The target is a HigB family toxin from a Phycisphaerae bacterium, part of a type II toxin-antitoxin system. Its site spans strands near both ends of the chain, with adjoining helices and loops. All structures and binding outcomes here come from computation, not measurement.

Target sequence: MNVISRKKLKAFYDATSERRRHAKAFEDWFKLCRKARWQTFQDVKALFGQTDTARDTATRRTATIFDIGGNKYRIVTLIDYLRQTVFITHVMDHAEYDRQKWKKEI

Starting binder sequence: NLKGLSKKERKELQEELDQEKMTEELDKVYDELAAVGAAKGLVLSAVQVSEIMMKNLPEILKDPRAKVYVDRLVRQAQ

In silico complex, binder last:
């Protein structure tokens, strides 16, 4: 699938030495998404078993949330399955994800 | 280096290069939407830029280098 924007991913994991230790996990996620041809969320969850969804009932958007680094980081995405494109909206540590400010922004 | 590659291997390498180019071009469209929004006094979030792109993906995917539509797409999102 197309994955937009890789710059947002790199800006996050290059920002600190601790995050850079997980650079391979982020890049492996990116490569797997690029190779994937997901048709539904079940296809996503089959590859990334810790993936979850969050739906905003007002906008009717469904966010797909990936776990990176064994519960350390979250990638929040919007996925267009028909057009085979993944939009990265947020990259956060676990603490920021749990504060749910990103939910108001989707 | 393409020397010694099979026809299948050359095709796969070219497909990988084409995907990298598409990624770069889509990232440029993303950045230009944000930049045109800022020039109009709009601070577009990543979600808002992503939505503009999702609504217009068929046009963008046909020609991601045709930047004439970026200004129109920002206006239409207002």
């Amino acid at each position: 699938m197309n994955v937009i924007s890789r710059k947002k991913l790199k800006a996050f994991y290059d920002a600190t030495s601790e995050r850079r230790r997980h650079a391979k996990a982020f890049e492996d996620w990116f490569k797997l998404c690029r190779k994937a041809r997901w048709q539904t969320f079940q296809d996503v969850k089959a590859l990334f078993g810790q993936t979850d969804t969050a739906r905003d009932t007002a906008t009717r958007r469904t966010a797909t949330i990936f776990d990176i680094g064994g519960n350390k980081y979250r990638i929040v995405t919007l996925i267009d399955y028909l057009r085979q494109t993944v939009f990265i909206t947020h990259v956060m540590d676990h603490a920021e994800y749990d504060r749910q400010k990103w939910k108001k922004e989707i | 280096n393409l020397k010694g590659l099979s026809k299948k291997e050359r095709k796969e390498l070219q497909e990988e290069l084409d995907q990298e180019k598409m990624t770069e071009e889509l990232d440029k469209v993303y950045d230009e939407l944000a930049a045109v929004g800022a020039a109009k006094g709009l601070v577009l979030s990543a979600v808002q830029v992503s939505e503009i792109m999702m609504k217009n993906l068929p046009e963008i995917l046909k020609d991601p280098r045709a930047k004439v539509y970026v200004d129109r797409l920002v206006r239409q999102a207002q």

The starting design, a helical minibinder of 78 residues, is the first template. Its first helix lies along target N2, I4 and S5, and its second crosses target L78, F87 and T89. Each step changes the binder and is compared with the template, the best design so far.

Step 1 changes T to W at position 23 and L to F at position 57. T23 grazes target V3, F30 and R34, while L57 rests against target D80, R83, T85 and F87. Predicted binding is much weaker. W23 meets target R34 and hydrogen-bonds to N2, but F57 loses target D80, and binder Q19 and P58 lose contacts. The larger rings may displace the helices.

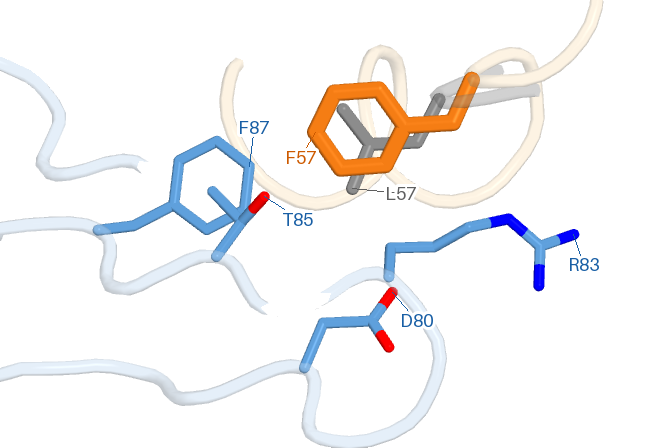
L to F at position 57 near target D80, R83, T85 and F87, with the old side chain gray, the new one orange and target residues blue. Each close-up shows one of several predicted models, with close polar atoms joined by dashes; the text counts only contacts that most of the models share.

Step 2 introduces L to P at position 26, which contacts target N2 and I4, and A to E at position 46, which contacts target T89. The calculation strongly disfavors the pair and finds no reliable binding arrangement. Proline probably disrupts the first helix, and glutamate may be too large for the space alanine occupies.

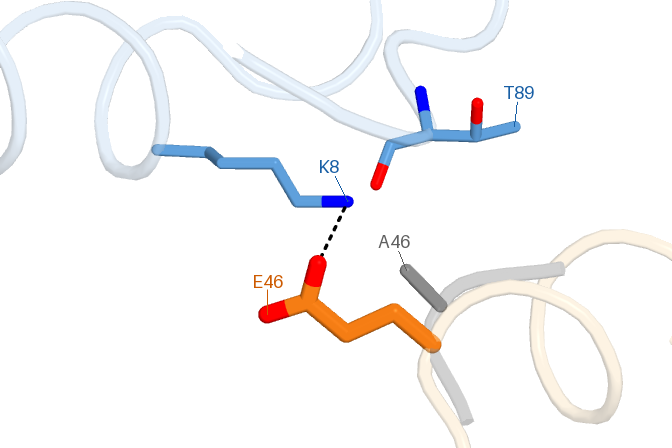
A to E at position 46, with target K8 and T89.

In step 3, L to R at position 26 accompanies M to V at position 54. The leucine lies against target N2 and I4, the methionine against target L78 and F87. This variant is expected to be a far weaker binder, and its placement is uncertain. Arginine brings charge to a partly nonpolar surface, while valine may lack methionine's reach.

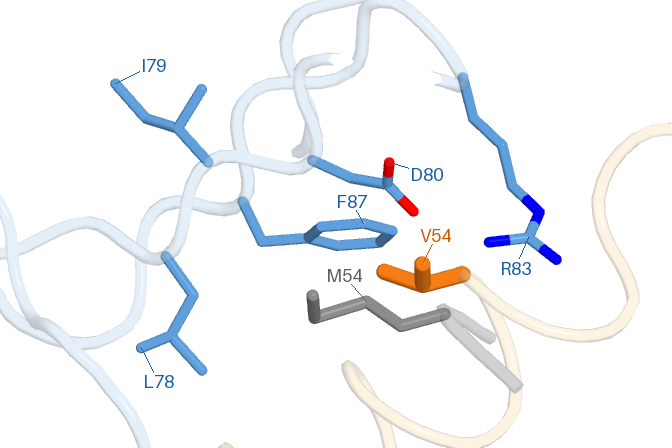
M to V at position 54, with target L78, D80 and F87.

Step 4 makes E to L at position 51, where glutamate forms a salt bridge with target R61, and Y to K at position 69, which has no steady target contact. Predicted binding is essentially unchanged, and the template stays. L51 still touches target R61, presumably along its hydrocarbon stem, so the salt bridge appears dispensable.

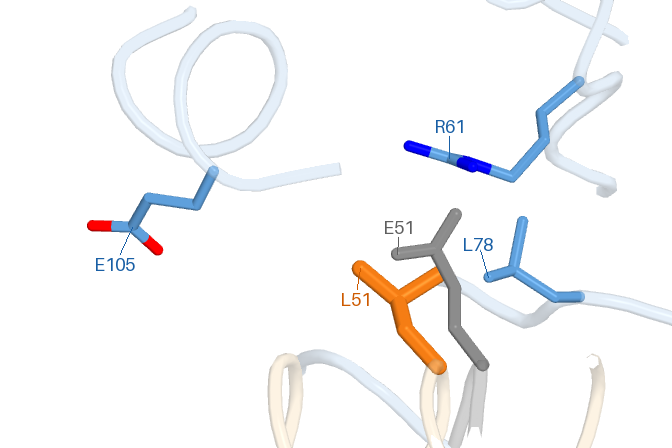
E to L at position 51, with target R61, L78 and E105.

Step 5 again replaces the salt-bridging residue, E to L at position 51, now with V to A at position 70, which lacks a steady target contact. The calculation favors this combination, which becomes the template. L51 leans on target R61. As in step 4, binder Y30 gains target S5, binder L61 gains target R83, and binder A46 trades target T89 for K8, suggesting that L51 resettles the interface. Contacts do not explain the different outcomes; the changes in the third helix may act through the binder's own fold.

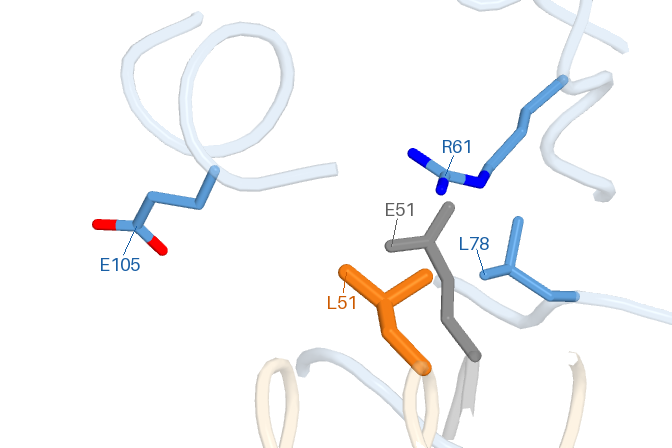
E to L at position 51, beside target R61, L78 and E105.

Step 6 combines M to V at position 53 with L to R at position 57. Both original residues touch target F87, and L57 also meets target D80, R83 and T85. The pair is predicted to be very harmful, leaving no dependable model of the complex. Nonpolar cover over target F87 is probably lost, and arginine may be repelled by target R83.

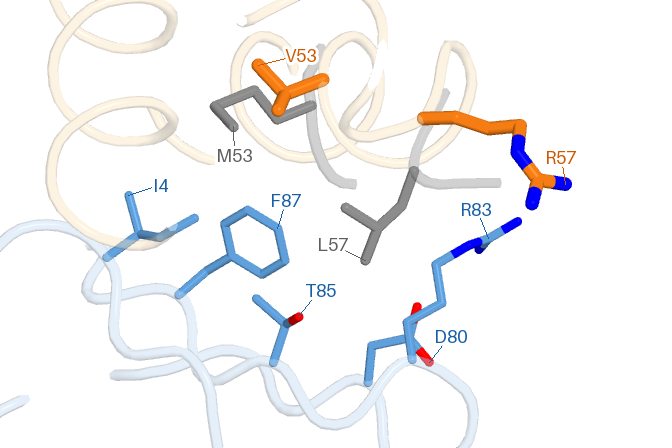
M to V at position 53 and L to R at position 57, with target D80, R83, T85 and F87.

The changes in step 7 are E to Y at position 16, which has no lasting target contact, and L to A at position 26, against target N2 and I4. Predicted binding is far weaker. Y16 only brushes target R34 and K35, while A26 keeps target I4 but loses N2. Alanine likely leaves a gap that leucine fills.

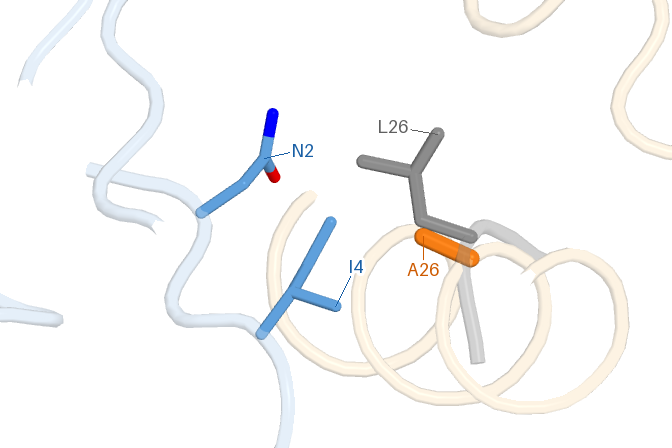
L to A at position 26, with target N2 and I4.

Step 8 tests M to F at position 22 and T to A at position 23. Both original residues skim target N2, and T23 also skims target V3 and R34. The changes are predicted to be harmless but bring no gain, so neither is kept. F22 remains lightly against target N2 and A23 against target R34, consistent with a tolerant edge of the interface.

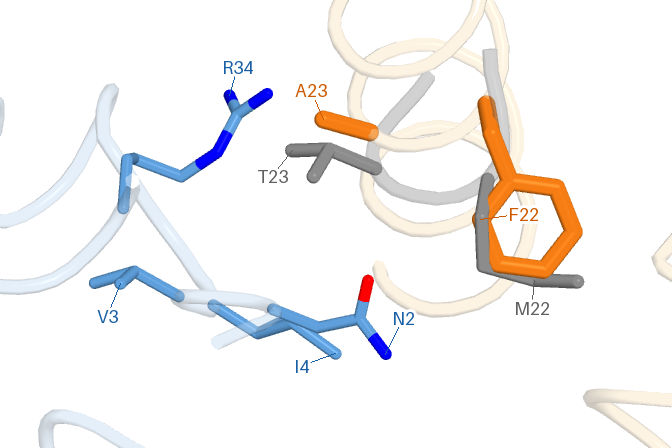
M to F at position 22 and T to A at position 23, with target N2, V3 and R34.

Step 9 brings L to Q at position 26 and Y to N at position 30. The original side chains share target I4, with L26 also reaching target N2 and Y30 target S5. A much weaker binder is expected, with no trustworthy docking. Polar amides are probably poor partners for the hydrocarbon side chain of target I4.

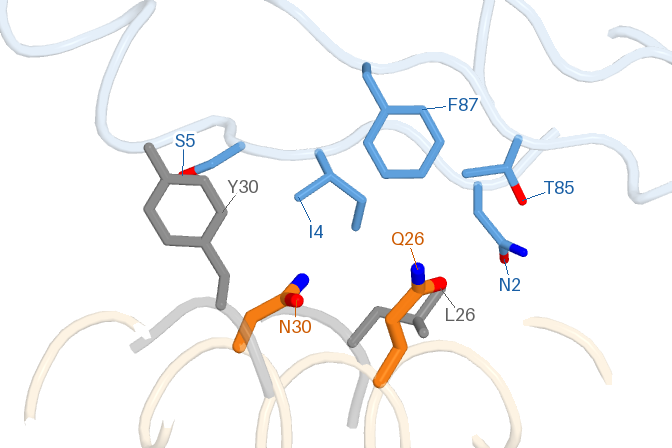
L to Q at position 26 and Y to N at position 30, overlaid on the template's pose, with target N2, I4 and S5.

In step 10, Y to F at position 30, against target I4 and S5, joins L to I at position 51, against target R61. The calculation has no real preference, and the template stands. F30 keeps target I4 but loses S5, and I51 keeps target R61. The tyrosine hydroxyl thus seems to contribute little.

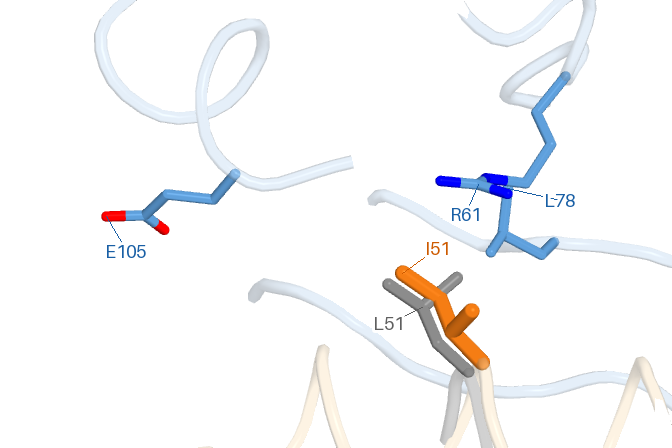
L to I at position 51, with target R61, L78 and E105.

Step 11 makes D to L at position 27, which lightly touches target I4 and S5, and M to L at position 53, which lies on target F87. Predicted binding is weaker. L27 sits more firmly against target I4 and S5, and L53 retains target F87, although binder Y30 loses target S5. Binder Q19 and T23 gain hydrogen bonds to target R37 and N2, respectively. These contacts do not readily explain the decline.

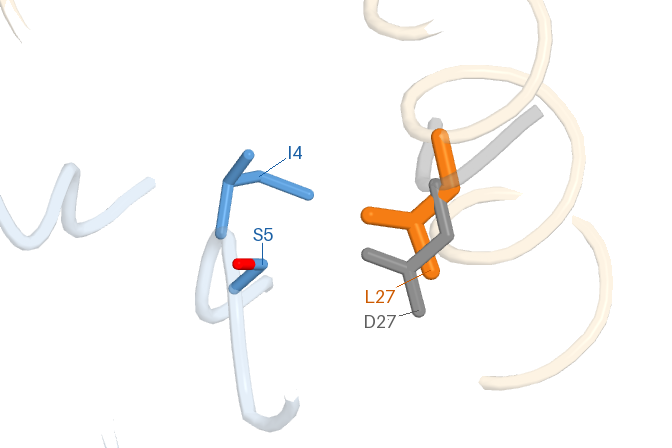
D to L at position 27, with target I4 and S5.

Step 12 pairs L to F at position 26, on target N2 and I4, with P to A at position 58, on target R83. The result is strongly disfavored by the calculation. F26 keeps leucine's partners, whereas A58 hardly reaches target R83. The ring may fit poorly, or removing proline may alter the shape of the second helix.

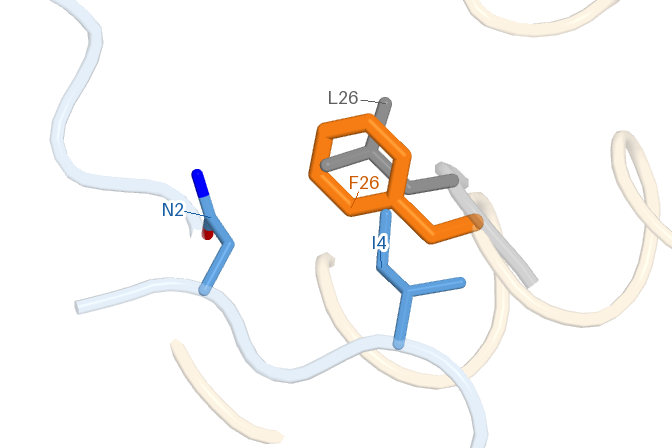
L to F at position 26, with target N2 and I4.

Step 13 changes K to V at position 55, which has no steady target partner, and L to W at position 61, beside target R83. The pair is predicted to be neutral and is not retained. V55 grazes target R61, and W61 stays against target R83. Position 61 apparently has room for a bulky side chain.

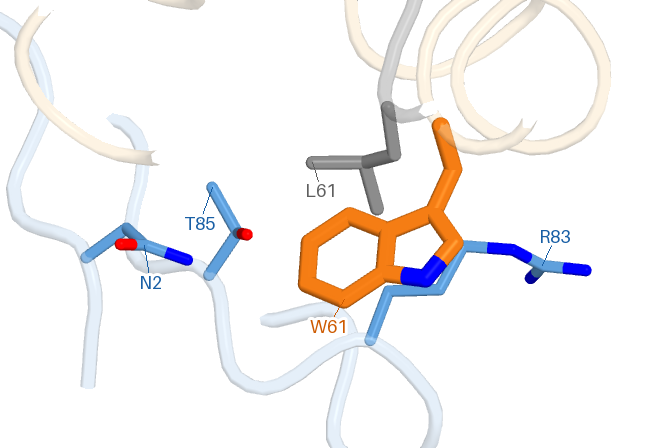
L to W at position 61, with target N2, R83 and T85.

Step 14 combines V to I at position 49, which makes no steady target contact, with L to M at position 61, next to target R83. The variant is expected to be a stronger binder and becomes the template. M61 keeps target R83, I49 stays off the target, and binder Q19 and T23 hydrogen-bond to target R37 and N2, respectively. Those bonds also arise in step 11, so they cannot alone explain the gain. Isoleucine may improve internal packing, or flexible methionine may fit the arginine better.

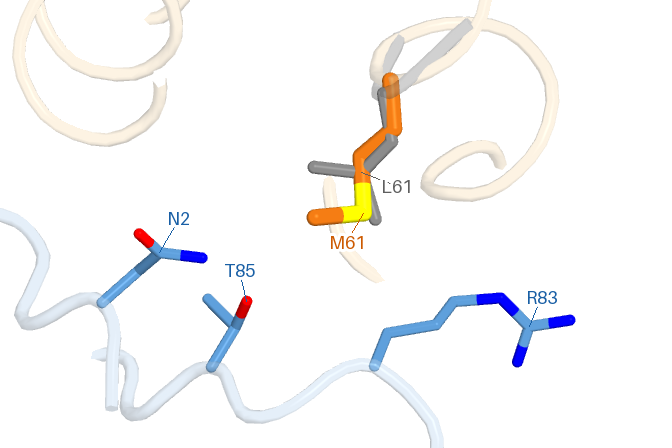
L to M at position 61, with target N2, R83 and T85.

Step 15 introduces L to M at position 51, against target R61, and L to K at position 57, amid target D80, R83, T85 and F87. Predicted binding is much weaker, and the complex cannot be modelled reliably. Lysine is the likelier cause, since position 51 tolerates other residues and step 6 also places positive charge at position 57.

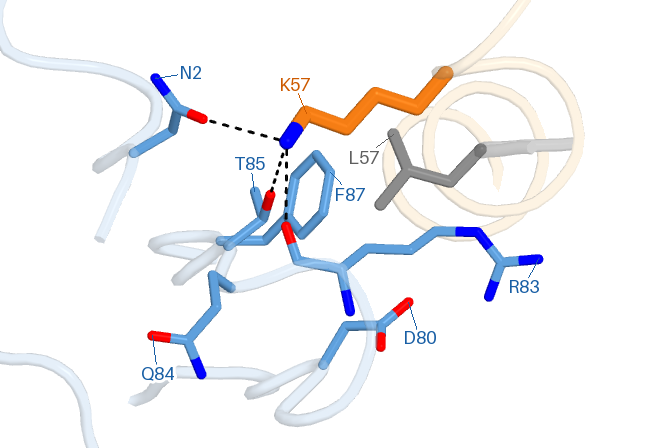
L to K at position 57, with target D80, R83, T85 and F87.

Step 16 makes S to T at position 50 and M to Q at position 53, both in contact with target F87. The calculation heavily disfavors them and yields no credible bound arrangement. Threonine's extra methyl may crowd the target's ring, and glutamine offers it a more polar surface.

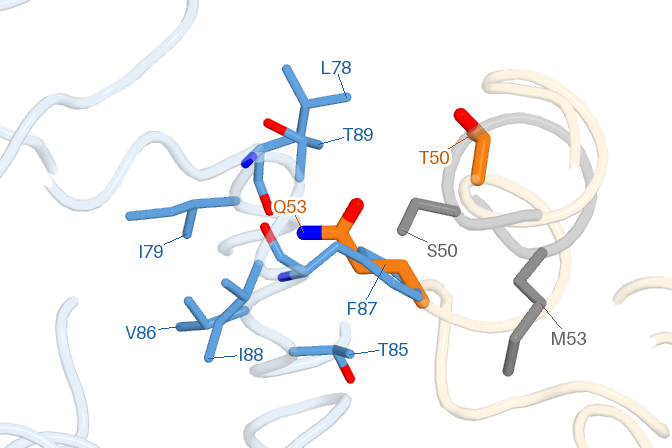
S to T at position 50 and M to Q at position 53, overlaid on the template's pose, with target T85, F87 and T89.

Step 17 changes V to I at position 47, which nestles among target T89, H90, E105 and I106, and P to W at position 58, beside target R83. Together they are predicted to be very harmful, and the binder's placement becomes uncertain. Isoleucine may overfill a snug space, or, as in step 12, proline's shape may be missed.

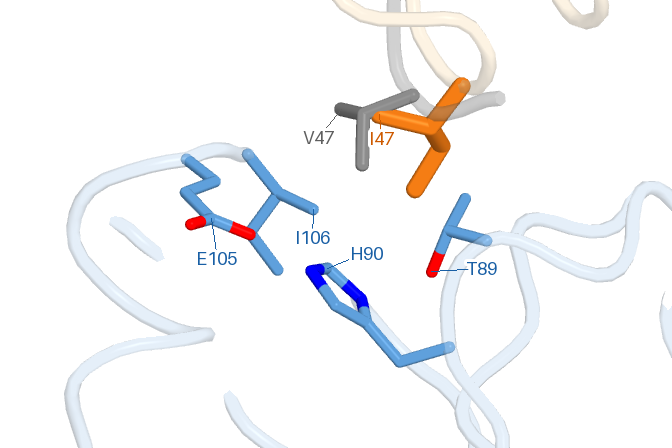
V to I at position 47, overlaid on the template's pose, with target T89, H90, E105 and I106.

The best design overall comes from step 14. It carries I49, L51, M61 and A70, has a confidently modelled interface, and is expected to be a much stronger binder than the starting design.

Final binder sequence: NLKGLSKKERKELQEELDQEKMTEELDKVYDELAAVGAAKGLVLSAVQISLIMMKNLPEIMKDPRAKVYADRLVRQAQ

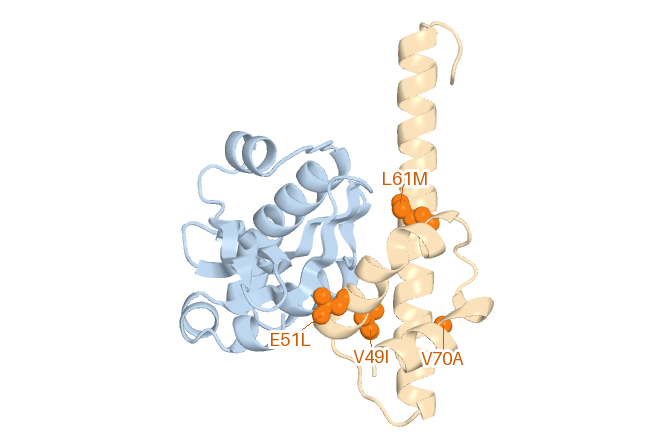
The whole final complex, with the target pale blue, the binder pale orange and side chains that differ from the start as orange spheres.

For this target, the predictions favor well-fitted nonpolar side chains on two patches. Binder L26 and an aromatic residue at position 30 cover target I4. Binder M53, M54 and L57, with small S50, surround target F87. Flanking these, binder V47 sits by target T89 and I106, P58 meets target R83, and D31 retains an untested salt bridge to target K7. Target R61 and R83 accept nonpolar neighbors, with leucine at position 51 and methionine at position 61 in the best design.

Because changes come in pairs, individual effects remain inferences. Still, every variant replacing binder L26, M53, L57 or P58 is disfavored. The predictions argue against charged or polar replacements on the two patches, and against shrinking or enlarging their central leucines. They leave more freedom at binder positions 22, 23, 51, 55 and 61.